# A nanobody against a bacterial MaoC-like protein

The starting design was a 118-residue nanobody (VHH) with no dependable predicted position on its target, a bacterial MaoC-like domain-containing protein. The target sequence may represent just one domain of that protein. All structures and effects described here came from computation, and none from experiment.

Target sequence: MILKHWPGRTITEAADHLFCLLIGNHHPLHLDSNYAATTQFGRPVVVGNLVFETIFGMSVSDVSGKALANLAIRSIEFLNPTFHGDTVYAHTEVLKKRHSTSKLDRGIVEVRTTGTNQRAEKVCVFERAVMVPCRNGL

Starting nanobody: QVQLVESGGGLVQAGGSLRLSCAASGSDTNLDSVGWYRQAPGKERELVAAISKVFGIPYYADSVKGRFTISRDNAKNTVYLQMNSLKPEDTAVYYCAADTPKSLYLYWGQGTQVTVSS

Co-folded model of the target and the binder:
């Protein structure tokens, strides 16, 4: 099962700079174009955690809007850099469903959420386990 | 694992056409994003065209828009690049690349040479 999250999200320079301010990540790679020009990227790079949070947020209404708890994030992989002006799309694949061993009216859903850009490159992939309500027999 | 094998390269006159093929084989042929890259001598490898299975909107580099078309045949596990109106600056080694839903990194083919003479 694959859930396509709508809409896509363009990550602007302003959004990246605001995120840097909010979380206190002032690394010049994200904020200083002159510094960034000297790096392997050649220009400012969007904070990886902003890319992750963007695709996480894009998934919420389809995947975890009715969740009782987030149990774990298994891994976060950053595969390709994101630059200001890139558009991110996201989709989620359901990996497993199981009943909770501790609660009879709960299920555990394991999912993988993948962010891709307008060039069809993967920029971020993460897996998580989410506790959800379920009915008897499921 | 996925193995990618390109074919269809060769020598062609400017204004001509070639169709590149990329056959996928192995234990996981459920390709997600597929793309064509090229590398000319002394230049960095560049993305030419790509398409994802999930979203289906093709991407083209500005230098090839309107001339190249990416497509896929899921029944044959094959990806194509139709190259029309070829120019000498299209001369490069062309690489097929793809990932799967679980892959961290792209799988790469060995490359096929395209040479466009004036």
């Amino acid at each position: 099962m694959i859930l396509k999250h709508w809409p896509g999200r363009t990550i602007t320079e302003a959004a990246d700079h605001l995120f840097c301010l909010l979380i206190g990540n002032h690394h010049p790679l994200h904020l200083d174009s002159n510094y960034a020009a000297t790096t392997q990227f050649g220009r400012p790079v969007v904070v990886g955690n902003l890319v992750f949070e963007t695709i996480f947020g894009m998934s919420v209404s389809d995947v975890s809007g009715k969740a009782l708890a987030n149990l774990a994030i298994r891994s976060i992989e950053f595969l390709n850099p994101t630059f200001h002006g890139d558009t991110v799309y996201a989709h989620t694949e359901v990996l497993k469903k199981r009943h909770s061993t501790s609660k009879l009216d709960r299920g555990i859903v394991e999912v993988r959420t993948t962010g891709t850009n307008q060039r069809a490159e993967k920029v971020c992939v993460f897996e998580r386990a989410v506790m959800v309500p379920c009915r008897n027999g499921l | 694992q996925v193995q990618l094998v390109e074919s269809g390269g060769g020598l062609v006159q400017a204004g001509g056409s070639l169709r590149l093929s990329c056959a996928a084989s192995g234990s996981d042929t459920n390709l997600d994003s597929v793309g064509w890259y090229r590398q000319a001598p002394g230049k960095e490898r560049e993305l030419v065209a790509a398409i994802s299975k999930v979203f289906g909107i093709p991407y083209y580099a500005d230098s090839v828009k309107g001339r190249f078309t990416i497509s896929r045949d899921n029944a044959k596990n094959t990806v194509y690049l139709q190259m029309n109106s070829l120019k000498p600056e299209d001369t490069a080694v062309y690489y097929c690349a793809a990932d799967t839903p679980k892959s961290l990194y792209l799988y790469w083919g060995q490359g096929t040479q395209v040479t466009v003479s004036s």

Residues are numbered sequentially along each chain, not by an antibody scheme. Each round altered the current lead, meaning the best binder up to that point, within its complementarity-determining regions (CDRs).

## The three CDR loops

In round 1, with p.Asp32Gly, p.Ser52Pro, p.Tyr59Phe and p.Asp99Val, the predicted hold of the binder on the target loosened. The changes removed negative charges from CDR1 and CDR3 and hydroxyl groups from CDR2. Neither design could be placed reliably, so contacts offered no explanation, and the starting design was kept.

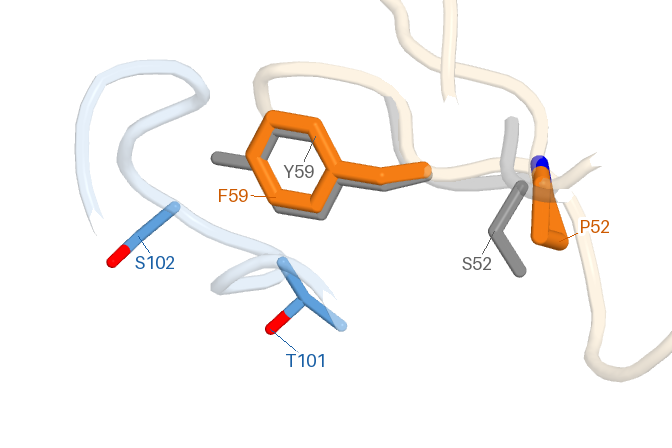
Close-up of p.Tyr59Phe and p.Ser52Pro with target Thr101 and Ser102, the old binder laid onto the new pose, with old side chains gray, new ones orange and target residues blue. The close-ups each come from a single predicted structure, whose polar contacts are dashed; the discussion ignores those that don't recur across predictions.

Round 2 combined p.Ala50Asp, p.Val54Lys and p.Phe55Leu in CDR2 with p.Ser103Glu in CDR3, and the variant was expected to bind more weakly than the current lead. Charged side chains are costly to bury without partners, but the binder's position remained too uncertain to tell whether that was the cause.

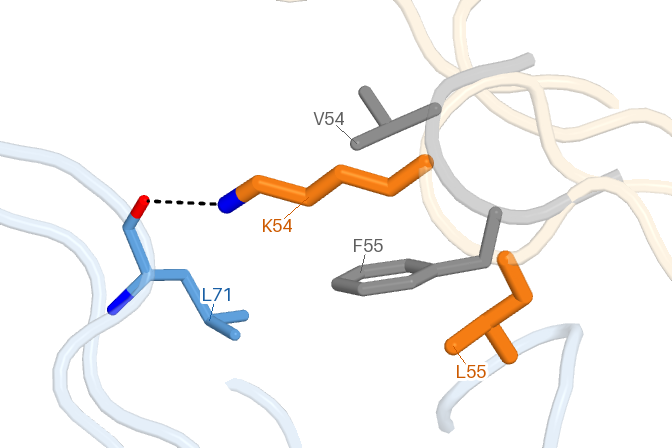
Close-up of p.Phe55Leu and p.Val54Lys with target Leu71, the old binder laid onto the new pose.

In round 3, the binder bearing p.Asp99Pro was predicted to stick less well than the current lead. Proline restricts the backbone and lacks an amide hydrogen, which may have disturbed CDR3, although there was no trustworthy complex against which to check this.

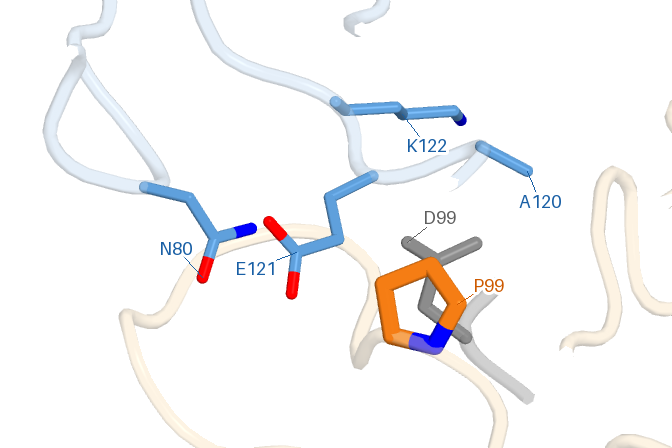
Close-up of p.Asp99Pro with target Asn80, Ala120, Glu121 and Lys122, the old binder laid onto the new pose.

## Side chains of CDR2 and CDR3

In round 4, computed binding after p.Ile51Phe was weaker. A branched aliphatic side chain near the start of CDR2 had become a larger, flat ring. No definite binding arrangement emerged to account for the loss.

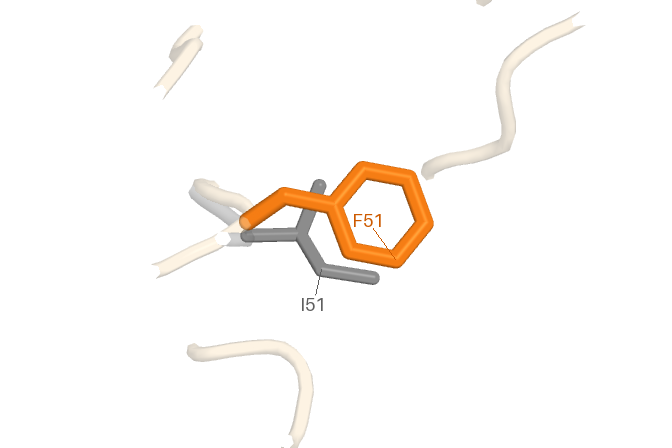
Close-up of p.Ile51Phe, the old binder laid onto the new pose, with no target residue near enough to draw.

Round 5 made p.Ile51Tyr, a change predicted to hurt binding. Contacts again could not be assigned. Since the ring fared poorly with or without a hydroxyl, aromatic bulk may have suited this position less well than isoleucine did.

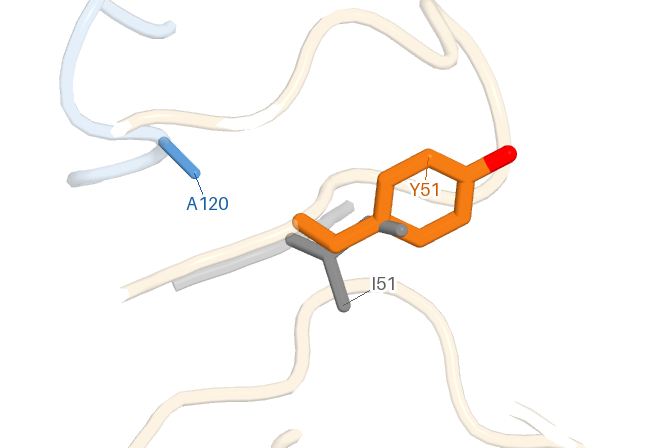
Close-up of p.Ile51Tyr with target Ala120.

In round 6, with p.Asp99Trp, p.Lys102Glu, p.Ser103Thr and p.Leu104Phe, the modelled hold on the target loosened. CDR3 had gained large rings and undergone a charge reversal without finding a clear site, and no single change could be blamed.

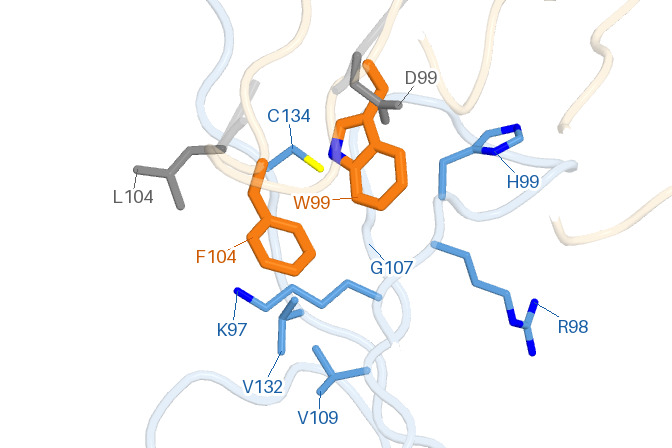
Close-up of p.Leu104Phe and p.Asp99Trp with target residues including Lys97, Arg98, His99 and Val132, the old binder laid onto the new pose.

The p.Lys102Tyr variant of round 7 was expected to bind more weakly than the current lead. Exchanging a flexible cation in CDR3 for an aromatic ring left the placement unresolved and the result unexplained. The starting design was still the current lead.

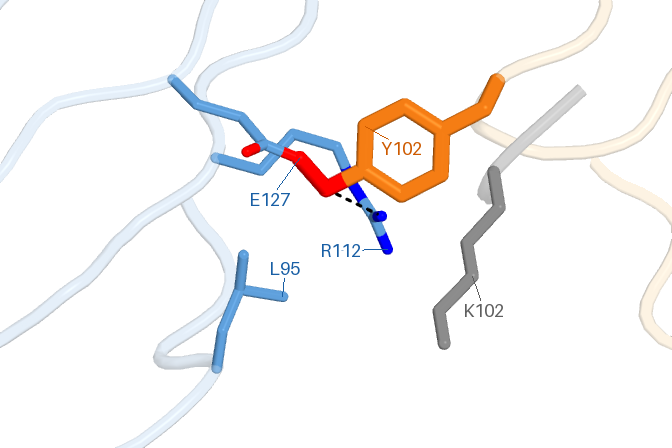
Close-up of p.Lys102Tyr with target Leu95, Arg112 and Glu127.

In round 8, the binder bearing p.Val54Ile was predicted to stick better than the current lead. Where the valine design had no settled position, this one docked clearly: Ile54 in CDR2 rested against target Lys4 and His91, and its backbone formed a hydrogen bond to Lys4. The extra carbon plausibly improved the fit against the lysine's aliphatic stem and the histidine ring, both carried on target strands. The change was retained.

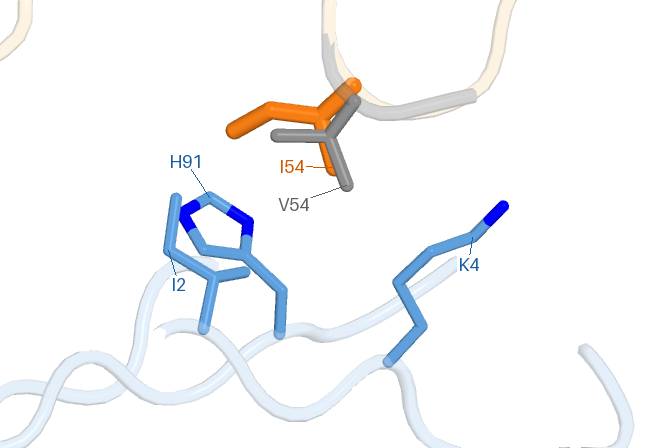
Close-up of p.Val54Ile with target Ile2, Lys4 and His91.

## The surface around target His91 and Lys122

Round 9 brought together p.Asp32Glu, p.Phe55His, p.Pro101Leu and p.Lys102Arg, after which predicted binding was stronger. In CDR1, Asp32 had formed a salt bridge with target Lys122, whereas Glu32 only grazed target His91. In CDR2, Phe55 had lain against target Lys4, Tyr89, Ala90 and Thr116. The smaller, polar ring of His55 kept the Tyr89 and Ala90 contacts and added a hydrogen bond to His91.

In CDR3, Pro101 had merely brushed target Arg112, but Leu101 nestled against target Ile2 and Glu93 and hydrogen-bonded through its backbone to Lys122. Binder Thr100 and Ser103 also gained backbone bonds to that lysine, suggesting that the loop had settled around it. Lys102 had lacked a lasting partner, while Arg102 formed a salt bridge with target Glu93, though it also lay against the like-charged target Arg112.

These gains apparently outweighed the losses, which included hydrogen bonds from binder Ser33 to target Lys122 and from the Ile54 backbone to target Lys4. All four changes were carried forward, with their individual shares unknown.

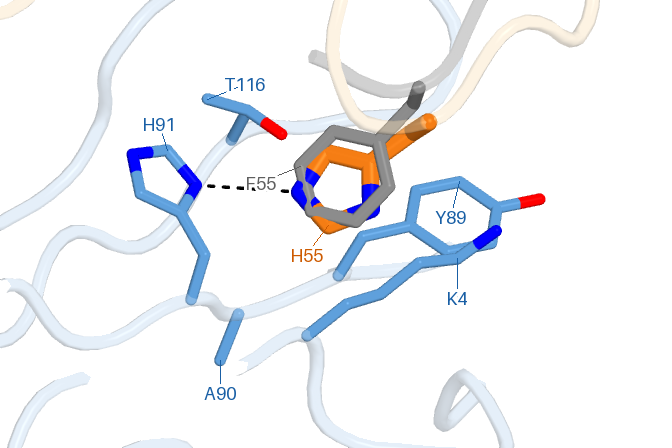
Close-up of p.Phe55His with target Lys4, Tyr89, Ala90, His91 and Thr116.

In round 10, with p.Tyr59Asp, the predicted hold on the target loosened greatly. Tyr59 in CDR2 had leaned on target loop residues Gln118 and Arg119, and with aspartate there the binder could no longer be placed reliably. An acid might seem a natural partner for arginine, but a short carboxylate probably could not replace the broad surface that tyrosine offered to these long side chains. Tyr59 stayed.

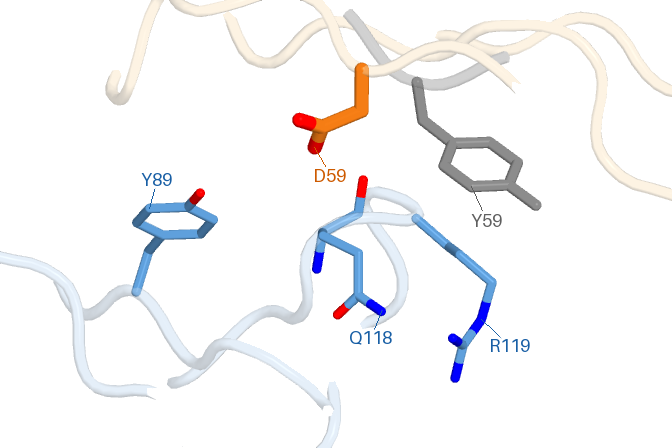
Close-up of p.Tyr59Asp with target Tyr89, Gln118 and Arg119.

The round 11 variant, carrying p.Ser52Asn, p.Tyr59Trp, p.Asp99Gly and p.Leu104Val, was expected to bind far more weakly than the current lead. Ser52 had made only glancing contact with target Ala120, but Tyr59 had covered target Gln118 and Arg119, Asp99 had paired with target Lys122, and Leu104 had fitted against target Glu77, Leu79 and Val125. Afterwards no credible docking remained. A bulkier ring, a missing salt bridge or a shorter hydrophobic side chain could each have contributed, and the set was dropped.

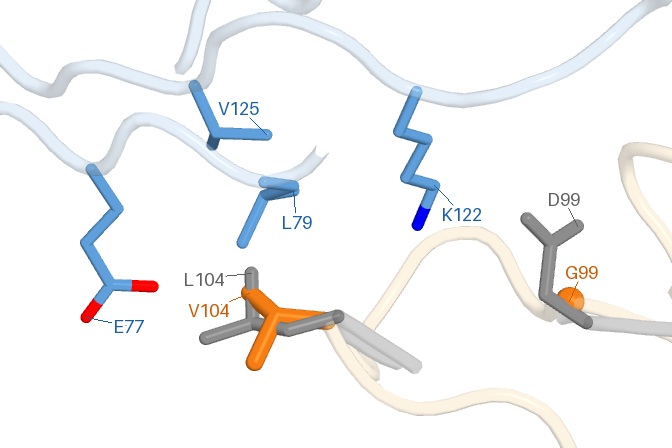
Close-up of p.Leu104Val and p.Asp99Gly with target Glu77, Leu79, Lys122 and Val125.

In round 12, the binder bearing p.Leu31Ile, p.Gly56Glu, p.Ile57Phe and p.Asp99Tyr was predicted to stick better than the current lead. Position 99 gave up its salt bridge to target Lys122. In exchange, the tyrosine lay along target Glu121 and Lys122 and formed hydrogen bonds to Asn80 and the Lys122 backbone. A ring tipped with a hydroxyl can cover the stems of charged residues while reaching polar partners, which may have repaid the lost ion pair.

Binder positions 31 and 56 had no persistent target contact before or after, and Phe57 only skimmed target Tyr89, against which Ile57 had packed. Elsewhere, binder Glu32 gained packing and a hydrogen bond with target His91, and the Lys53 backbone bonded to target Lys4. Binder Ser33, Ile54 and His55 lost packing against target Ala120, Lys4 and Ala90, respectively. The four changes were kept, and the credit belonged to the group.

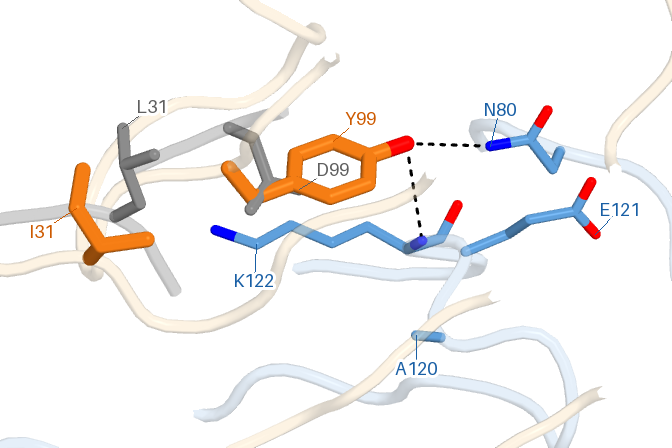
Close-up of p.Asp99Tyr and p.Leu31Ile with target Asn80, Ala120, Glu121 and Lys122.

In round 13, computed binding after p.Lys53Ile was stronger. Lys53 in CDR2 had bonded through its backbone to target Lys4, whereas Ile53 made no sustained target contact. Its neighbours benefited instead: Ile54 recovered its backbone hydrogen bond and packing with Lys4, and His55 again met target Ala90. The effect was probably indirect, through a better loop shape or the removal of a positive charge near Lys4. This variant became the current lead.

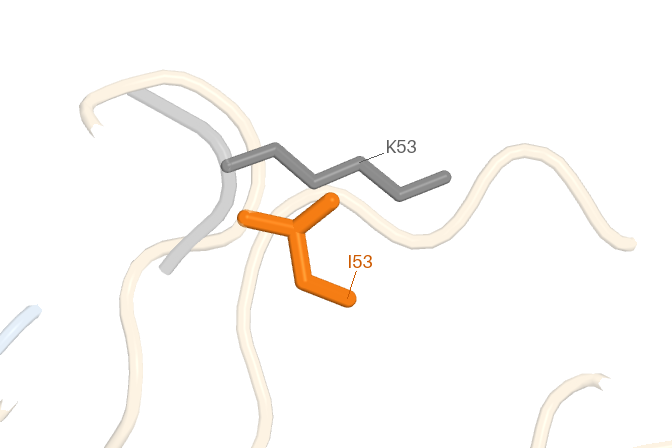
Close-up of p.Lys53Ile, with no target residue near enough to draw.

## Polar contacts of CDR1 and CDR3

Round 14 made p.Ser33Ile, a change predicted to hurt binding severely. Ser33 in CDR1 had hydrogen-bonded to the backbone of target Ala120, whereas isoleucine could only press against that residue. Binder His55 gained contact with target Lys4, but Glu32 and His55 lost their hydrogen bonds to target His91, and Ile54 lost its backbone bond to Lys4. The larger, nonpolar side chain seemed to have unsettled both CDR1 and CDR2, and it was not kept.

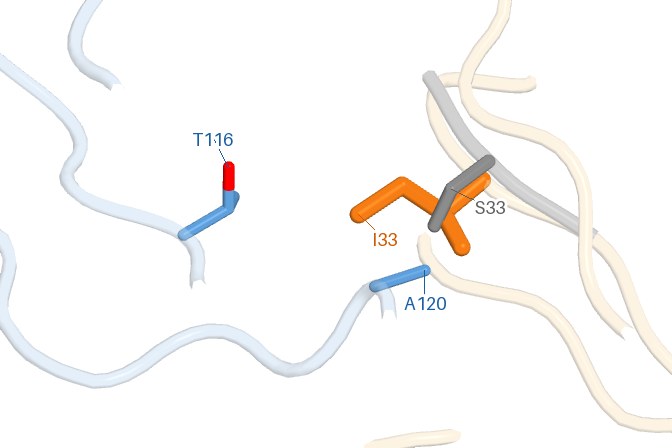
Close-up of p.Ser33Ile with target Thr116 and Ala120.

In round 15, with p.Glu32Trp, p.Ser33Val, p.Ile51Met and p.Tyr99Gln, the modelled hold on the target loosened sharply. In the current lead, Glu32 engaged target His91 and by now also formed a salt bridge with Lys122. Ser33 bonded to target Ala120, Ile51 lightly touched it, and Tyr99 spanned target Asn80, Glu121 and Lys122. The variant had no well-defined placement and was discarded. Losing the polar CDR1 side chains was a plausible cause, but could not be separated from the other changes.

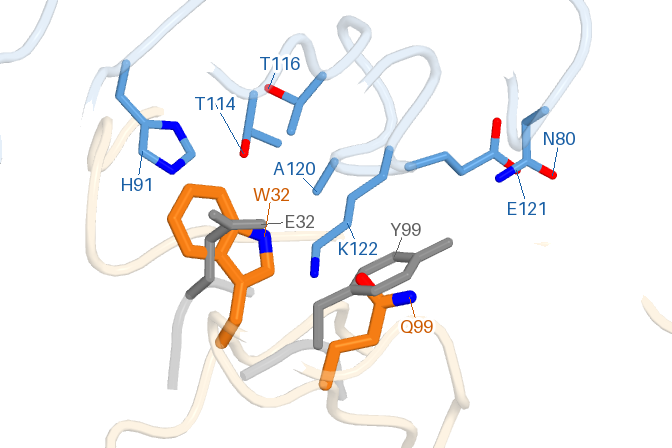
Close-up of p.Glu32Trp and p.Tyr99Gln with target residues including Asn80, His91, Glu121 and Lys122.

The p.Ser103Ala variant of round 16 was expected to bind about as tightly as the current lead. Serine and alanine made the same backbone hydrogen bond from CDR3 to target Lys122, so the hydroxyl appeared to contribute little. With no clear gain, Ser103 was retained.

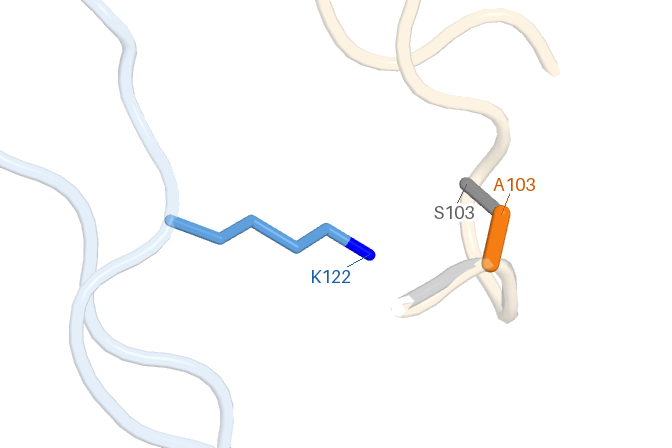
Close-up of p.Ser103Ala with target Lys122.

In round 17, the binder bearing p.Glu32Trp alone was predicted to stick far worse than the current lead. Tryptophan still lay against target His91, but lacked the glutamate's hydrogen bond to it and the salt bridge with target Lys122. Binder Ser33 also lost its bond to target Ala120, and His55 lost its packing with target Ala90 and its bond to His91. A bulky, uncharged ring apparently disrupted this polar network, which may partly explain round 15 as well. The change was rejected.

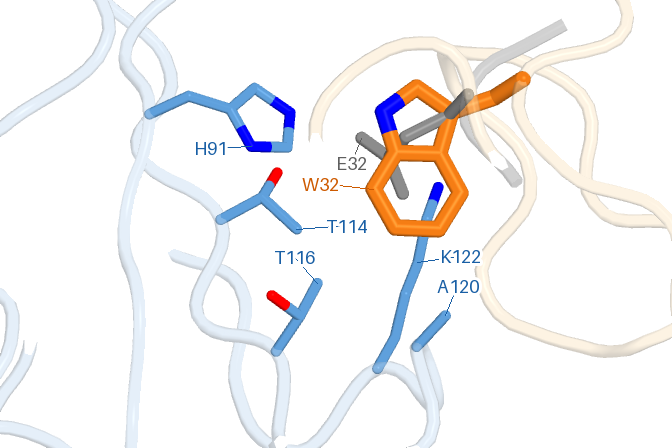
Close-up of p.Glu32Trp with target His91, Thr114, Thr116, Ala120 and Lys122.

## The interface as a whole

The best design was that of round 13, which had a confidently modelled interface and was predicted to bind far better than the start. It carried p.Leu31Ile, p.Asp32Glu, p.Lys53Ile, p.Val54Ile, p.Phe55His, p.Gly56Glu, p.Ile57Phe, p.Asp99Tyr, p.Pro101Leu and p.Lys102Arg.

Final nanobody: QVQLVESGGGLVQAGGSLRLSCAASGSDTNIESVGWYRQAPGKERELVAAISIIHEFPYYADSVKGRFTISRDNAKNTVYLQMNSLKPEDTAVYYCAAYTLRSLYLYWGQGTQVTVSS

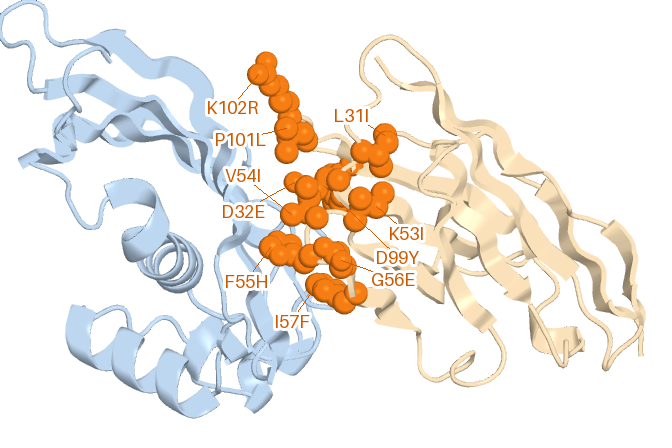
The whole final complex, with the target pale blue, the binder pale orange and side chains that differ from the start as orange spheres.

In CDR1, the predictions favored polar side chains of suitable reach: glutamate at 32 between target His91 and Lys122, and a small serine at 33 against the Ala120 backbone.

In CDR2, they favored isoleucine at 54 against target Lys4 and His91, and isoleucine at 53 in apparent support, each backed by a single change. Tyrosine at 59 covered target Gln118 and Arg119, with framework Leu47 also meeting Arg119. Binder His55 combined packing against target Tyr89 and Ala90 with a hydrogen bond to His91. In the final model, Glu56 paired with target Lys4 and Phe57 rested on target Tyr89 and Gln118, although positions 55 to 57 were never changed alone.

In CDR3, the favored design held target Lys122 with the backbone of residues 100, 101 and 103, and alanine served about as well as serine at 103. Around them, Tyr99 supplied a ring and a bond to target Asn80, Leu101 met target Ile2, and Arg102 paired with target Glu93, each having arrived within a group of changes. Binder Leu104 and Tyr105 provided hydrophobic cover around target Leu79.

The predictions argued against large nonpolar replacements at binder positions 32 and 33 and against aspartate at 59. With less structural support, they also disfavored aromatic rings at 51, proline at 99 and tyrosine at 102. Overall, they favored a binder that kept its polar network with target His91, Ala120 and Lys122 intact and surrounded it with close-fitting aliphatic and aromatic side chains.